# A minibinder on an IS200-like transposase domain

The starting design was an 80-residue minibinder with a long N-terminal loop and three helices, set against a transposase IS200-like domain-containing protein from Chloroflexota.

Target: MGEEKFMWKALPQRKSPRWKGYDYTHSGAYFVTICAYKRLHVFGEIHDGEMIHNRVGEIVIEQWFSLVDHYQGIDLDAFIVMPNHVHGIVILPDAADESAVSLSGVVGTYKSGVTRRVRVALDDAEFRVWQTSFHDHVIRNEASLNRIREYVANNPARWAEDTFYG

Starting design: SYAVNFFISLTGGSIHGLSPDEALRALRRFVSRMTLRQLRAAYRVLERFRKLSGITEEERRRIEQNMEVLEERIRELEAQ

Predicted starting complex, target first:
Amino acid sequence: MGEEKFMWKALPQRKSPRWKGYDYTHSGAYFVTICAYKRLHVFGEIHDGEMIHNRVGEIVIEQWFSLVDHYQGIDLDAFIVMPNHVHGIVILPDAADESAVSLSGVVGTYKSGVTRRVRVALDDAEFRVWQTSFHDHVIRNEASLNRIREYVANNPARWAEDTFYG
Amino acid sequence: SYAVNFFISLTGGSIHGLSPDEALRALRRFVSRMTLRQLRAAYRVLERFRKLSGITEEERRRIEQNMEVLEERIRELEAQ
């Protein structure tokens, strides 16, 4: 009984990060899912429950961590690259007036950086990496954060059960 | 791509077809391109994963191996 794996409940439709009934202390934690164009397996493949990244998948990882160079106040938590999508946790700093960092801006920077690098790497100026938009979920407490970390961590082993499995 | 998988290593970052030495070299090559800030961010991610109660002993060992590689590189950059 105690070894049942955390299963991420169905992600809700896109939500505003600032809705009633949540409690931010000084920062916001967001679980994001960003899907490849047409759910194509462009980042690699799963063998025996383990993700094997190709060259595009390597760029996807590099650009994720480069976000700390673009945004001084952000932090990165759990992150995984799957064959056709990524999951990540981004922790945004408290909003300041003219220096506010938006989740959409961070994800946009990430998607754009990946696309530019992939187009160069593949010598294909028209290559499309990403589906339009992304999914997000506000993480409201430490217990939820730990459950999401565990979900992300187990994602390769559970690939056959994943809603993105193709 | 063992090196690529090290950021999310709870499944062990197994790289099909690479020897342990080849995987280690690929990991070190990947890490050599990272800034100190990026390395620290990646290290924190692995540290959090290492502490999760649901990981296997094999997964934990792989995470720890990747953390050692990042820590070595961090020390090199801090000494400059």
């Amino acid at each position: 009984m105690g070894e049942e794996k955390f299963m991420w409940k169905a992600l809700p439709q896109r939500k505003s990060p600032r809705w009633k009934g949540y409690d931010y202390t000084h920062s916001g934690a967001y679980f994001v899912t960003i899907c490849a164009y047409k759910r194509l397996h462009v980042f690699g493949e799963i063998h025996d429950g383990e993700m094997i990244h190709n060259r595009v998948g390597e760029i996807v990882i590099e650009q994720w961590f480069s976000l700390v160079d673009h945004y001084q106040g952000i932090d990165l938590d759990a992150f995984i690259v799957m064959p056709n999508h990524v999951h990540g946790i981004v922790i945004l700093p408290d909003a300041a007036d003219e220096s506010a960092v938006s989740l959409s801006g961070v994800v946009g920077t990430y998607k754009s950086g990946v696309t530019r690098r992939v187009r160069v790497a593949l010598d294909d100026a028209e290559f499309r990496v990403w589906q339009t938009s992304f999914h997000d979920h506000v993480i409201r407490n430490e217990a939820s954060l730990n459950r999401i970390r565990e979900y992300v961590a187990n994602n390769p082993a559970r690939w056959a059960e994943d809603t993105f499995y193709g | 791509s063992y090196a690529v998988n090290f950021f999310i290593s709870l499944t062990g970052g197994s790289i099909h077809g690479l020897s342990p030495d080849e995987a280690l070299r690929a990991l070190r090559r990947f890490v050599s391109r990272m800034t100190l800030r990026q390395l620290r961010a990646a290290y924190r991610v692995l540290e959090r994963f290492r502490k999760l109660s649901g990981i296997t002993e094999e997964e934990r060992r792989r995470i720890e191996q990747n953390m050692e590689v990042l820590e070595e590189r961090i020390r090199e950059l801090e000494a400059q």

All structures and outcomes described here were computed predictions, not experimental results.

The binder's second helix lay across a hydrophobic patch formed by the target's Phe65, Val68, Ala78 and Ala153, and reached the acidic Asp69, Asp75 and Asp77 beside it. Its first helix met target Ile61 and Glu62. Each new design carried swaps in the parent, the best binder up to that point.

## The flanks of the second helix

The first design combined F30M and L52Y. Binder Phe30 had rested on target Ile61 and Glu62, and Leu52 on target Arg149. The pair was likely a setback. The pose shifted, Met30 lay against target Glu58 and Glu62, and Tyr52 found no steady partner, suggesting poorer packing on both flanks.

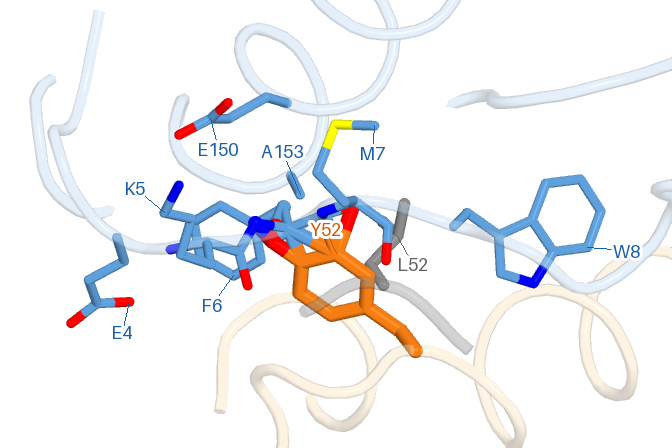
L52Y, with the old side chain gray, the new one orange and target residues, including Trp8, Glu150 and Ala153, blue. Only one of the repeated predictions is pictured each time, with dashes for its possible hydrogen bonds; the text follows the consensus of the predictions, so the two can differ.

F7W and G54D changed binder Phe7, which lay on target Ile61 and Phe65, and Gly54, which grazed target Glu150. The prediction placed this design below the parent. Trp7 held no lasting contact, while Asp54 brought a negative charge near Glu150. Either lost packing or repulsion could have been responsible.

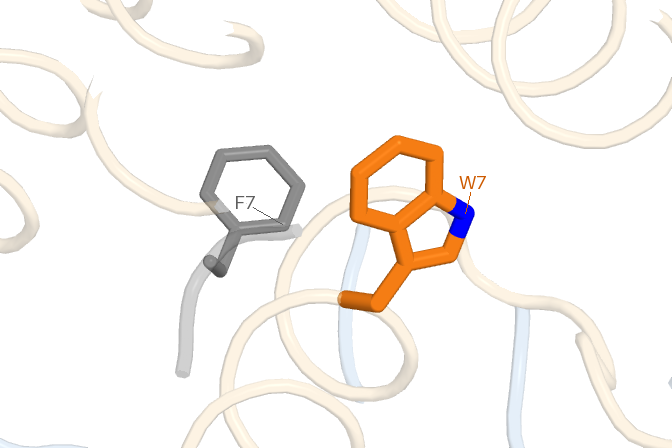
F7W, with the old binder overlaid on the new pose and no target residue close enough to draw.

## The arginines and the N-terminal loop

F30I, R37I and R48H came together. Besides Phe30, they replaced Arg37, hydrogen-bonded to the backbone of target Val68, and Arg48, which formed salt bridges with target Asp75 and Asp77 and bonded to the Leu76 backbone. The predicted result was a large loss. No reliable pose emerged, but shorter, largely uncharged side chains would hardly reproduce those polar contacts.

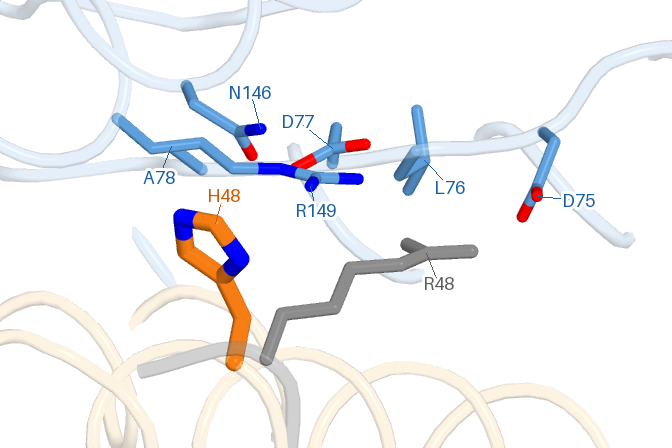
R48H, laid onto the parent's pose near target Asp75, Asp77 and Arg149.

N5Y and R37S altered binder Asn5, which touched target His53, and Arg37, beside target Val68. According to the model, they likely diminished binding. Tyr5 settled on target Glu50, Met51 and Pro156, but Ser37 scarcely reached Val68. The new packing apparently did not repay the lost hydrogen bond.

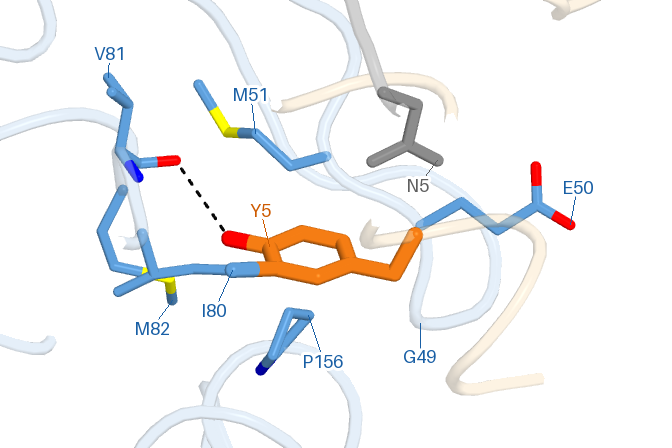
N5Y in the new pose, near target Glu50, Met51 and Pro156.

T11V, S14P and R44K replaced Thr11, lightly touching target Ala153, Ser14, skimming target Glu50 to Ile52, and Arg44, paired with target Asp75. With them, the binder was expected to bind much like the parent. Neither new loop residue held a contact, and Lys44 kept the salt bridge, so either positive side chain seemed adequate.

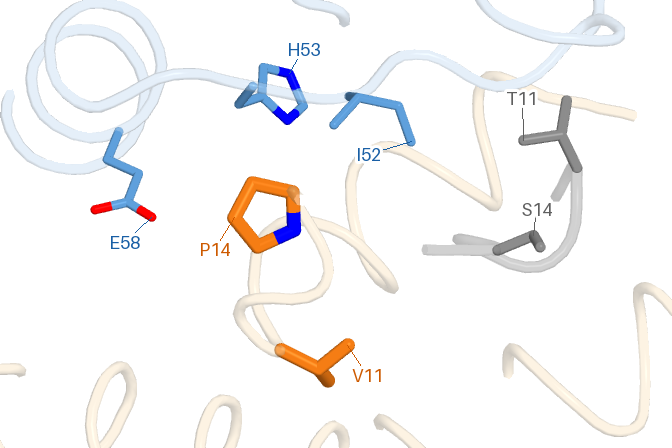
S14P and T11V in the new pose, with target Ile52, His53 and Glu58.

I8L and L10V changed Ile8, which brushed target Ile80, and Leu10, which rested on target Ala153. The pair was likely a wash. In a shifted pose, Leu8 had no steady partner and Val10 only grazed target His53, Glu58 and Ile61, implying that the original contacts contributed little.

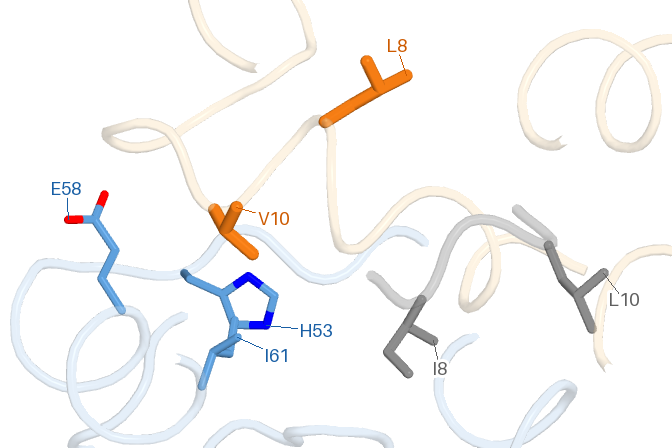
L10V and I8L in the new pose, with target His53, Glu58 and Ile61.

I8R and R37L revisited the binder's light contact with target Ile80 and its hydrogen bond to target Val68. The model placed the design far below the parent. Its pose was uncertain, though a leucine side chain could not have supplied that hydrogen bond.

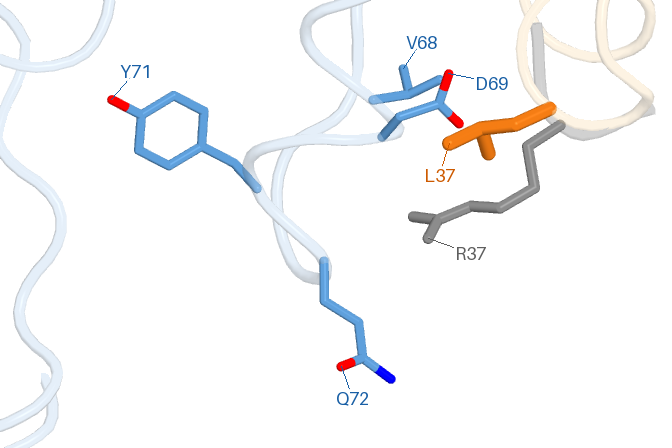
R37L, laid onto the parent's pose near target Val68, Asp69 and Gln72.

## The hydrophobic patch and its rim

A41K and F49Y replaced Ala41, just touching target Phe65 and Val68, and Phe49, seated on target Ala78 and Ala153. The binding prediction was a large loss. No dependable pose was available to explain it, but a long, charged lysine may have fitted poorly beside the hydrophobic patch.

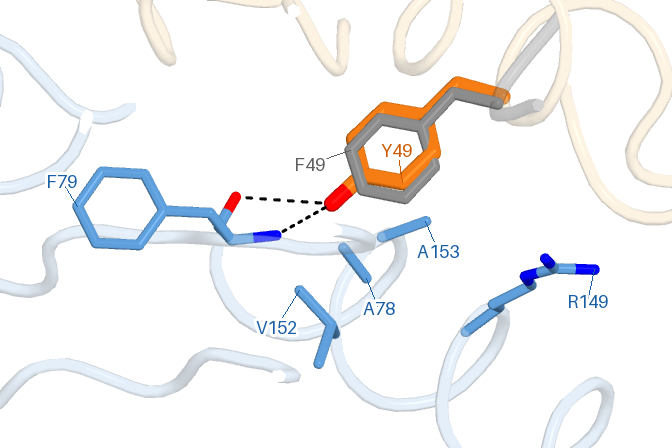
F49Y near target Ala78, Phe79 and Ala153.

The next design joined A41K to V4M and L52P, where Val4 had touched target Glu58 and Leu52 target Arg149. By the model's account, binding likely fell sharply. The binder again could not be placed with confidence. Suspicion fell on the shared Lys41, although proline could also have distorted the backbone after the second helix.

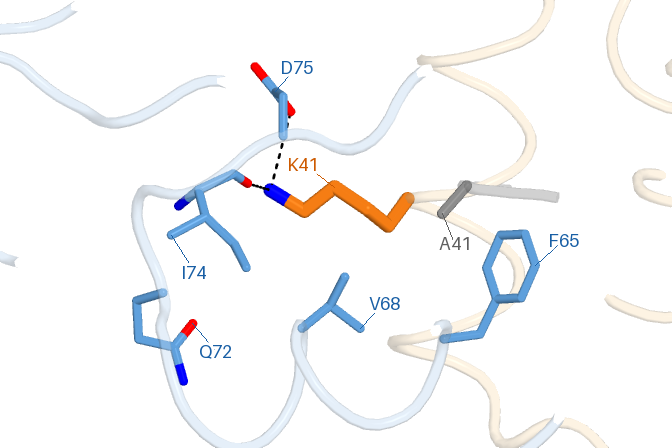
A41K near target Phe65, Val68 and Asp75.

S1T and R62K altered Ser1, which grazed target Glu58, and binder Arg62, salt-bridged to target Glu50. Carrying both, the binder was predicted to be no different from the parent. The pose moved, Thr1 skimmed the region around target Asn154, and Lys62 hardly reached Glu50. That bridge seemed dispensable, or was offset by binder Phe6 settling on target Phe65 and Phe79.

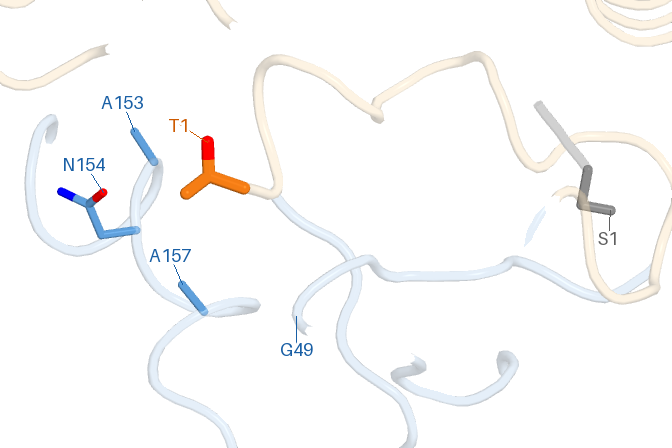
S1T in the new pose, near target Gly49, Ala153 and Asn154.

A42L and G54S enlarged Ala42, which sat on target Phe65, and Gly54, at the edge of target Glu150. The pair was likely an improvement, and this design became the parent. Leu42 stayed on Phe65, now joined by binder Ala41. Ser54 hydrogen-bonded to target Glu150 and Asn154, and the backbone of binder Ser53 also bonded to Glu150. Fuller cover of the ring, the new polar contacts or both may have helped.

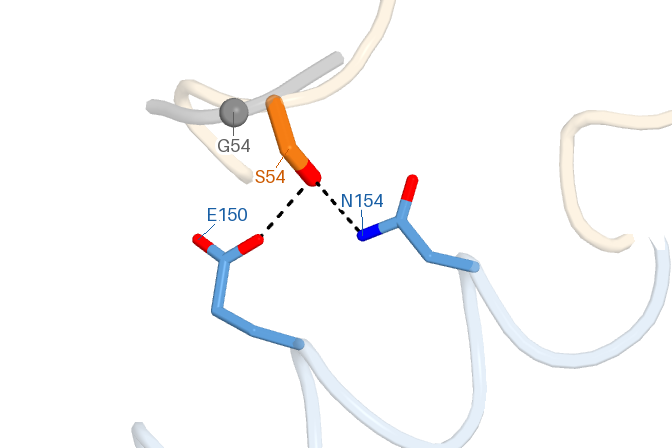
G54S beside target Glu150 and Asn154.

N5I, I8H and R37W followed. Binder Asn5 and Ile8 only brushed the strand around target His53, whereas Arg37 now held both the backbone of target Val68 and the charge of Asp69. The prediction put the design far below the parent. There was no trustworthy pose, but tryptophan could not have kept the salt bridge, and every design lacking Arg37 had fared worse.

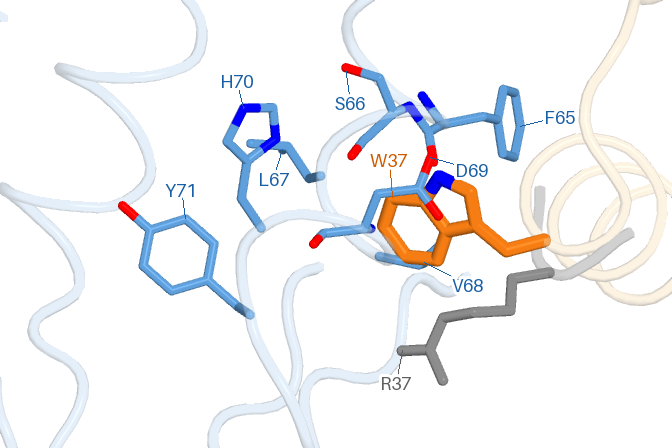
R37W, laid onto the parent's pose near target Phe65, Val68 and Asp69.

V45M and F49Y changed Val45, now on target Phe65, and Phe49, on target Ala78 and Ala153. The computed outcome was a gain, and both swaps were carried forward. Each kept its packing partners, and Tyr49 added a hydrogen bond to the backbone of target Phe79, a plausible contributor. Tyrosine was thus acceptable here, which further implicated Lys41 in their earlier pairing.

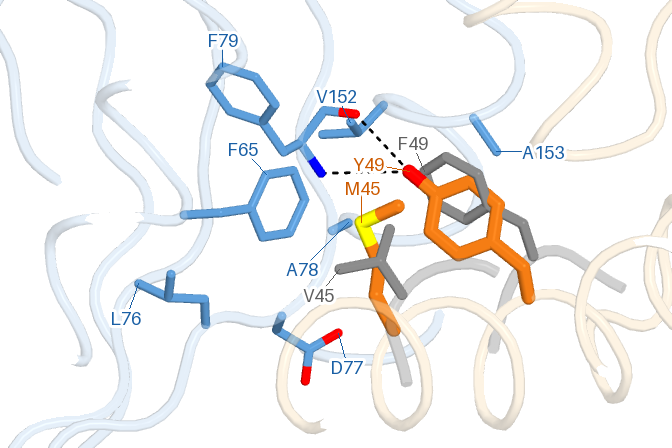
F49Y and V45M among target Phe65, Ala78, Phe79 and Ala153.

## The acidic border and neighboring contacts

F30L, Q38F and S53D replaced Phe30, on target Ile61 and Glu62, and two hydrogen-bonding residues, Gln38 at target Asp69 and Ser53 at target Glu150. The model indicated that binding was likely much diminished. The pose shifted, leaving Leu30 and Asp53 with only glancing contacts. Phe38 lay on target Glu62, Phe65 and Ser66 without bonding to Asp69, and binder Arg37 lost its salt bridge. Aromatic bulk apparently could not offset these combined losses.

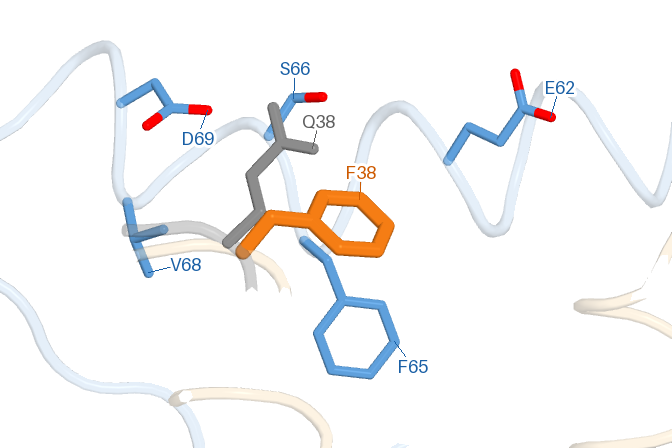
Q38F near target Glu62, Phe65, Ser66 and Asp69.

N5S and R48E changed Asn5, still marginal at target Ile52 and His53, and Arg48, which bridged target Asp75 and Asp77 despite the nearby positive Arg149. With these swaps, the binder was predicted to be weaker than the parent. Ser5 made no steady contact. Glu48 paired with Arg149 but gave up both aspartates, probably a poor exchange.

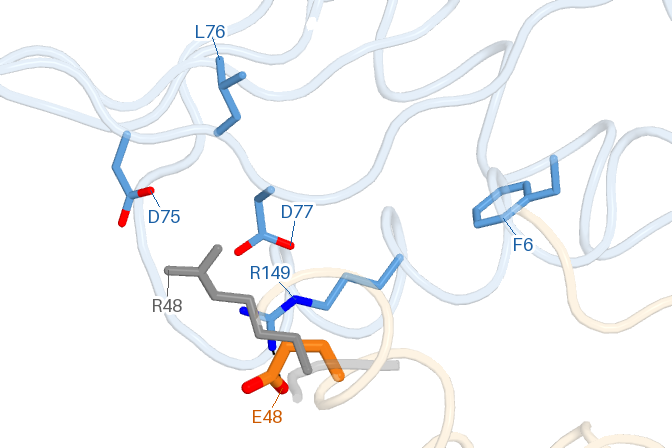
R48E near target Asp75, Asp77 and Arg149.

S1M and V4I altered Ser1, which had no steady partner, and Val4, which skimmed target His53 and Glu58. They likely made no difference. Neither new side chain engaged the target, consistent with a loosely held N-terminus.

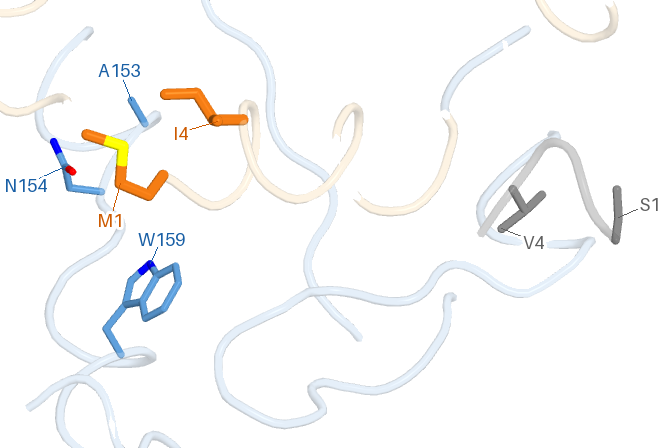
S1M and V4I in the new pose, with target Ala153, Asn154 and Trp159.

M34F, R48K and Y49I replaced Met34, on target Phe65, Arg48, at the two aspartates, and Tyr49, on target Ala78 and Ala153. The model placed this design above the parent, and all three swaps were kept. Phe34 covered target Glu62 and Phe65, Lys48 retained both salt bridges, and Ile49 retained both alanine contacts. The hydrogen bonds to the backbones of target Leu76 and Phe79 disappeared, so neither seemed essential. Broader packing by Phe34 may have supplied the gain, though no design isolated it.

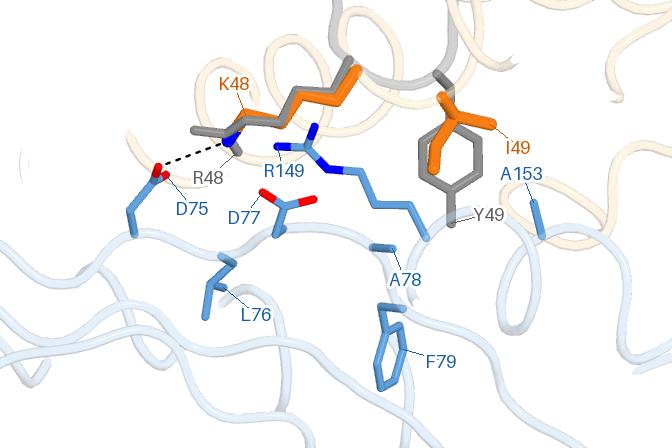
R48K and Y49I near target Asp75, Asp77, Ala78 and Ala153.

N5S and F7Q changed Asn5, now free of steady contacts, and Phe7, now resting on target Phe79. The binding prediction was essentially no change, and the parent was retained. Ser5 brushed target Met51, His53 and Ile80, while Gln7 held nothing, suggesting that this parent depended little on Phe7. The tolerance of Ser5 also pointed to Glu48 as the earlier liability.

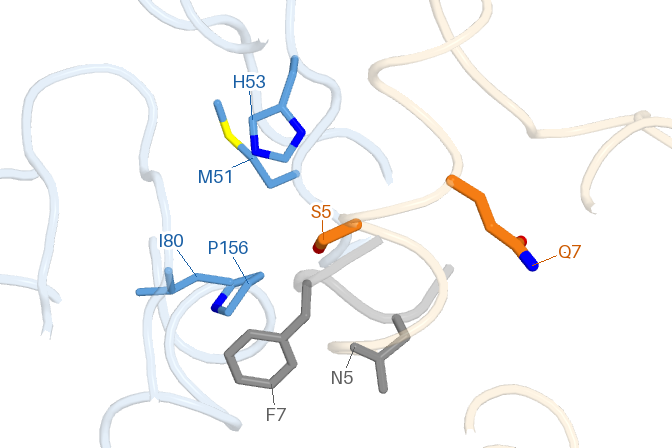
N5S and F7Q in the new pose, with target Met51, His53 and Ile80.

## The interface as a whole

The best design carried M34F, A42L, V45M, R48K, F49I and G54S relative to the start. It was predicted to bind far better than the starting design, with a confidently modelled interface.

Final design: SYAVNFFISLTGGSIHGLSPDEALRALRRFVSRFTLRQLRALYRMLEKIRKLSSITEEERRRIEQNMEVLEERIRELEAQ

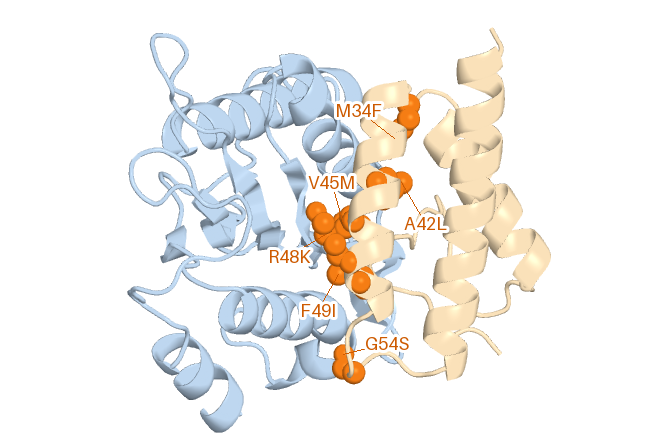
The final complex, with the target pale blue, the binder pale orange and side chains that differ from the start as orange spheres.

The predictions favored a well-filled hydrophobic center. Binder Phe34, Leu42 and Met45 surrounded target Phe65, with Phe30 on target Ile61 and Ile49 over target Ala78 and Ala153, where an aromatic ring also served.

Around that center, they favored positive charges and hydrogen-bond donors facing the target's acids. Binder Arg37 and Gln38 met target Asp69, arginine or lysine at binder positions 44 and 48 met the Asp75 and Asp77 pair, and binder Ser53 and Ser54 met target Glu150, with Ser54 also reaching Asn154. The binder's N-terminal loop accepted many swaps and seemed to carry less of the interface.

Because swaps always came in groups, individual liabilities remained inferences. The predictions argued against replacing binder Arg37, putting lysine at position 41, or giving up the ring at 30 or the hydrogen-bonding side chain at 38. They also disfavored acidic residues at binder positions 48, 53 and 54, where the target already presented negative charge.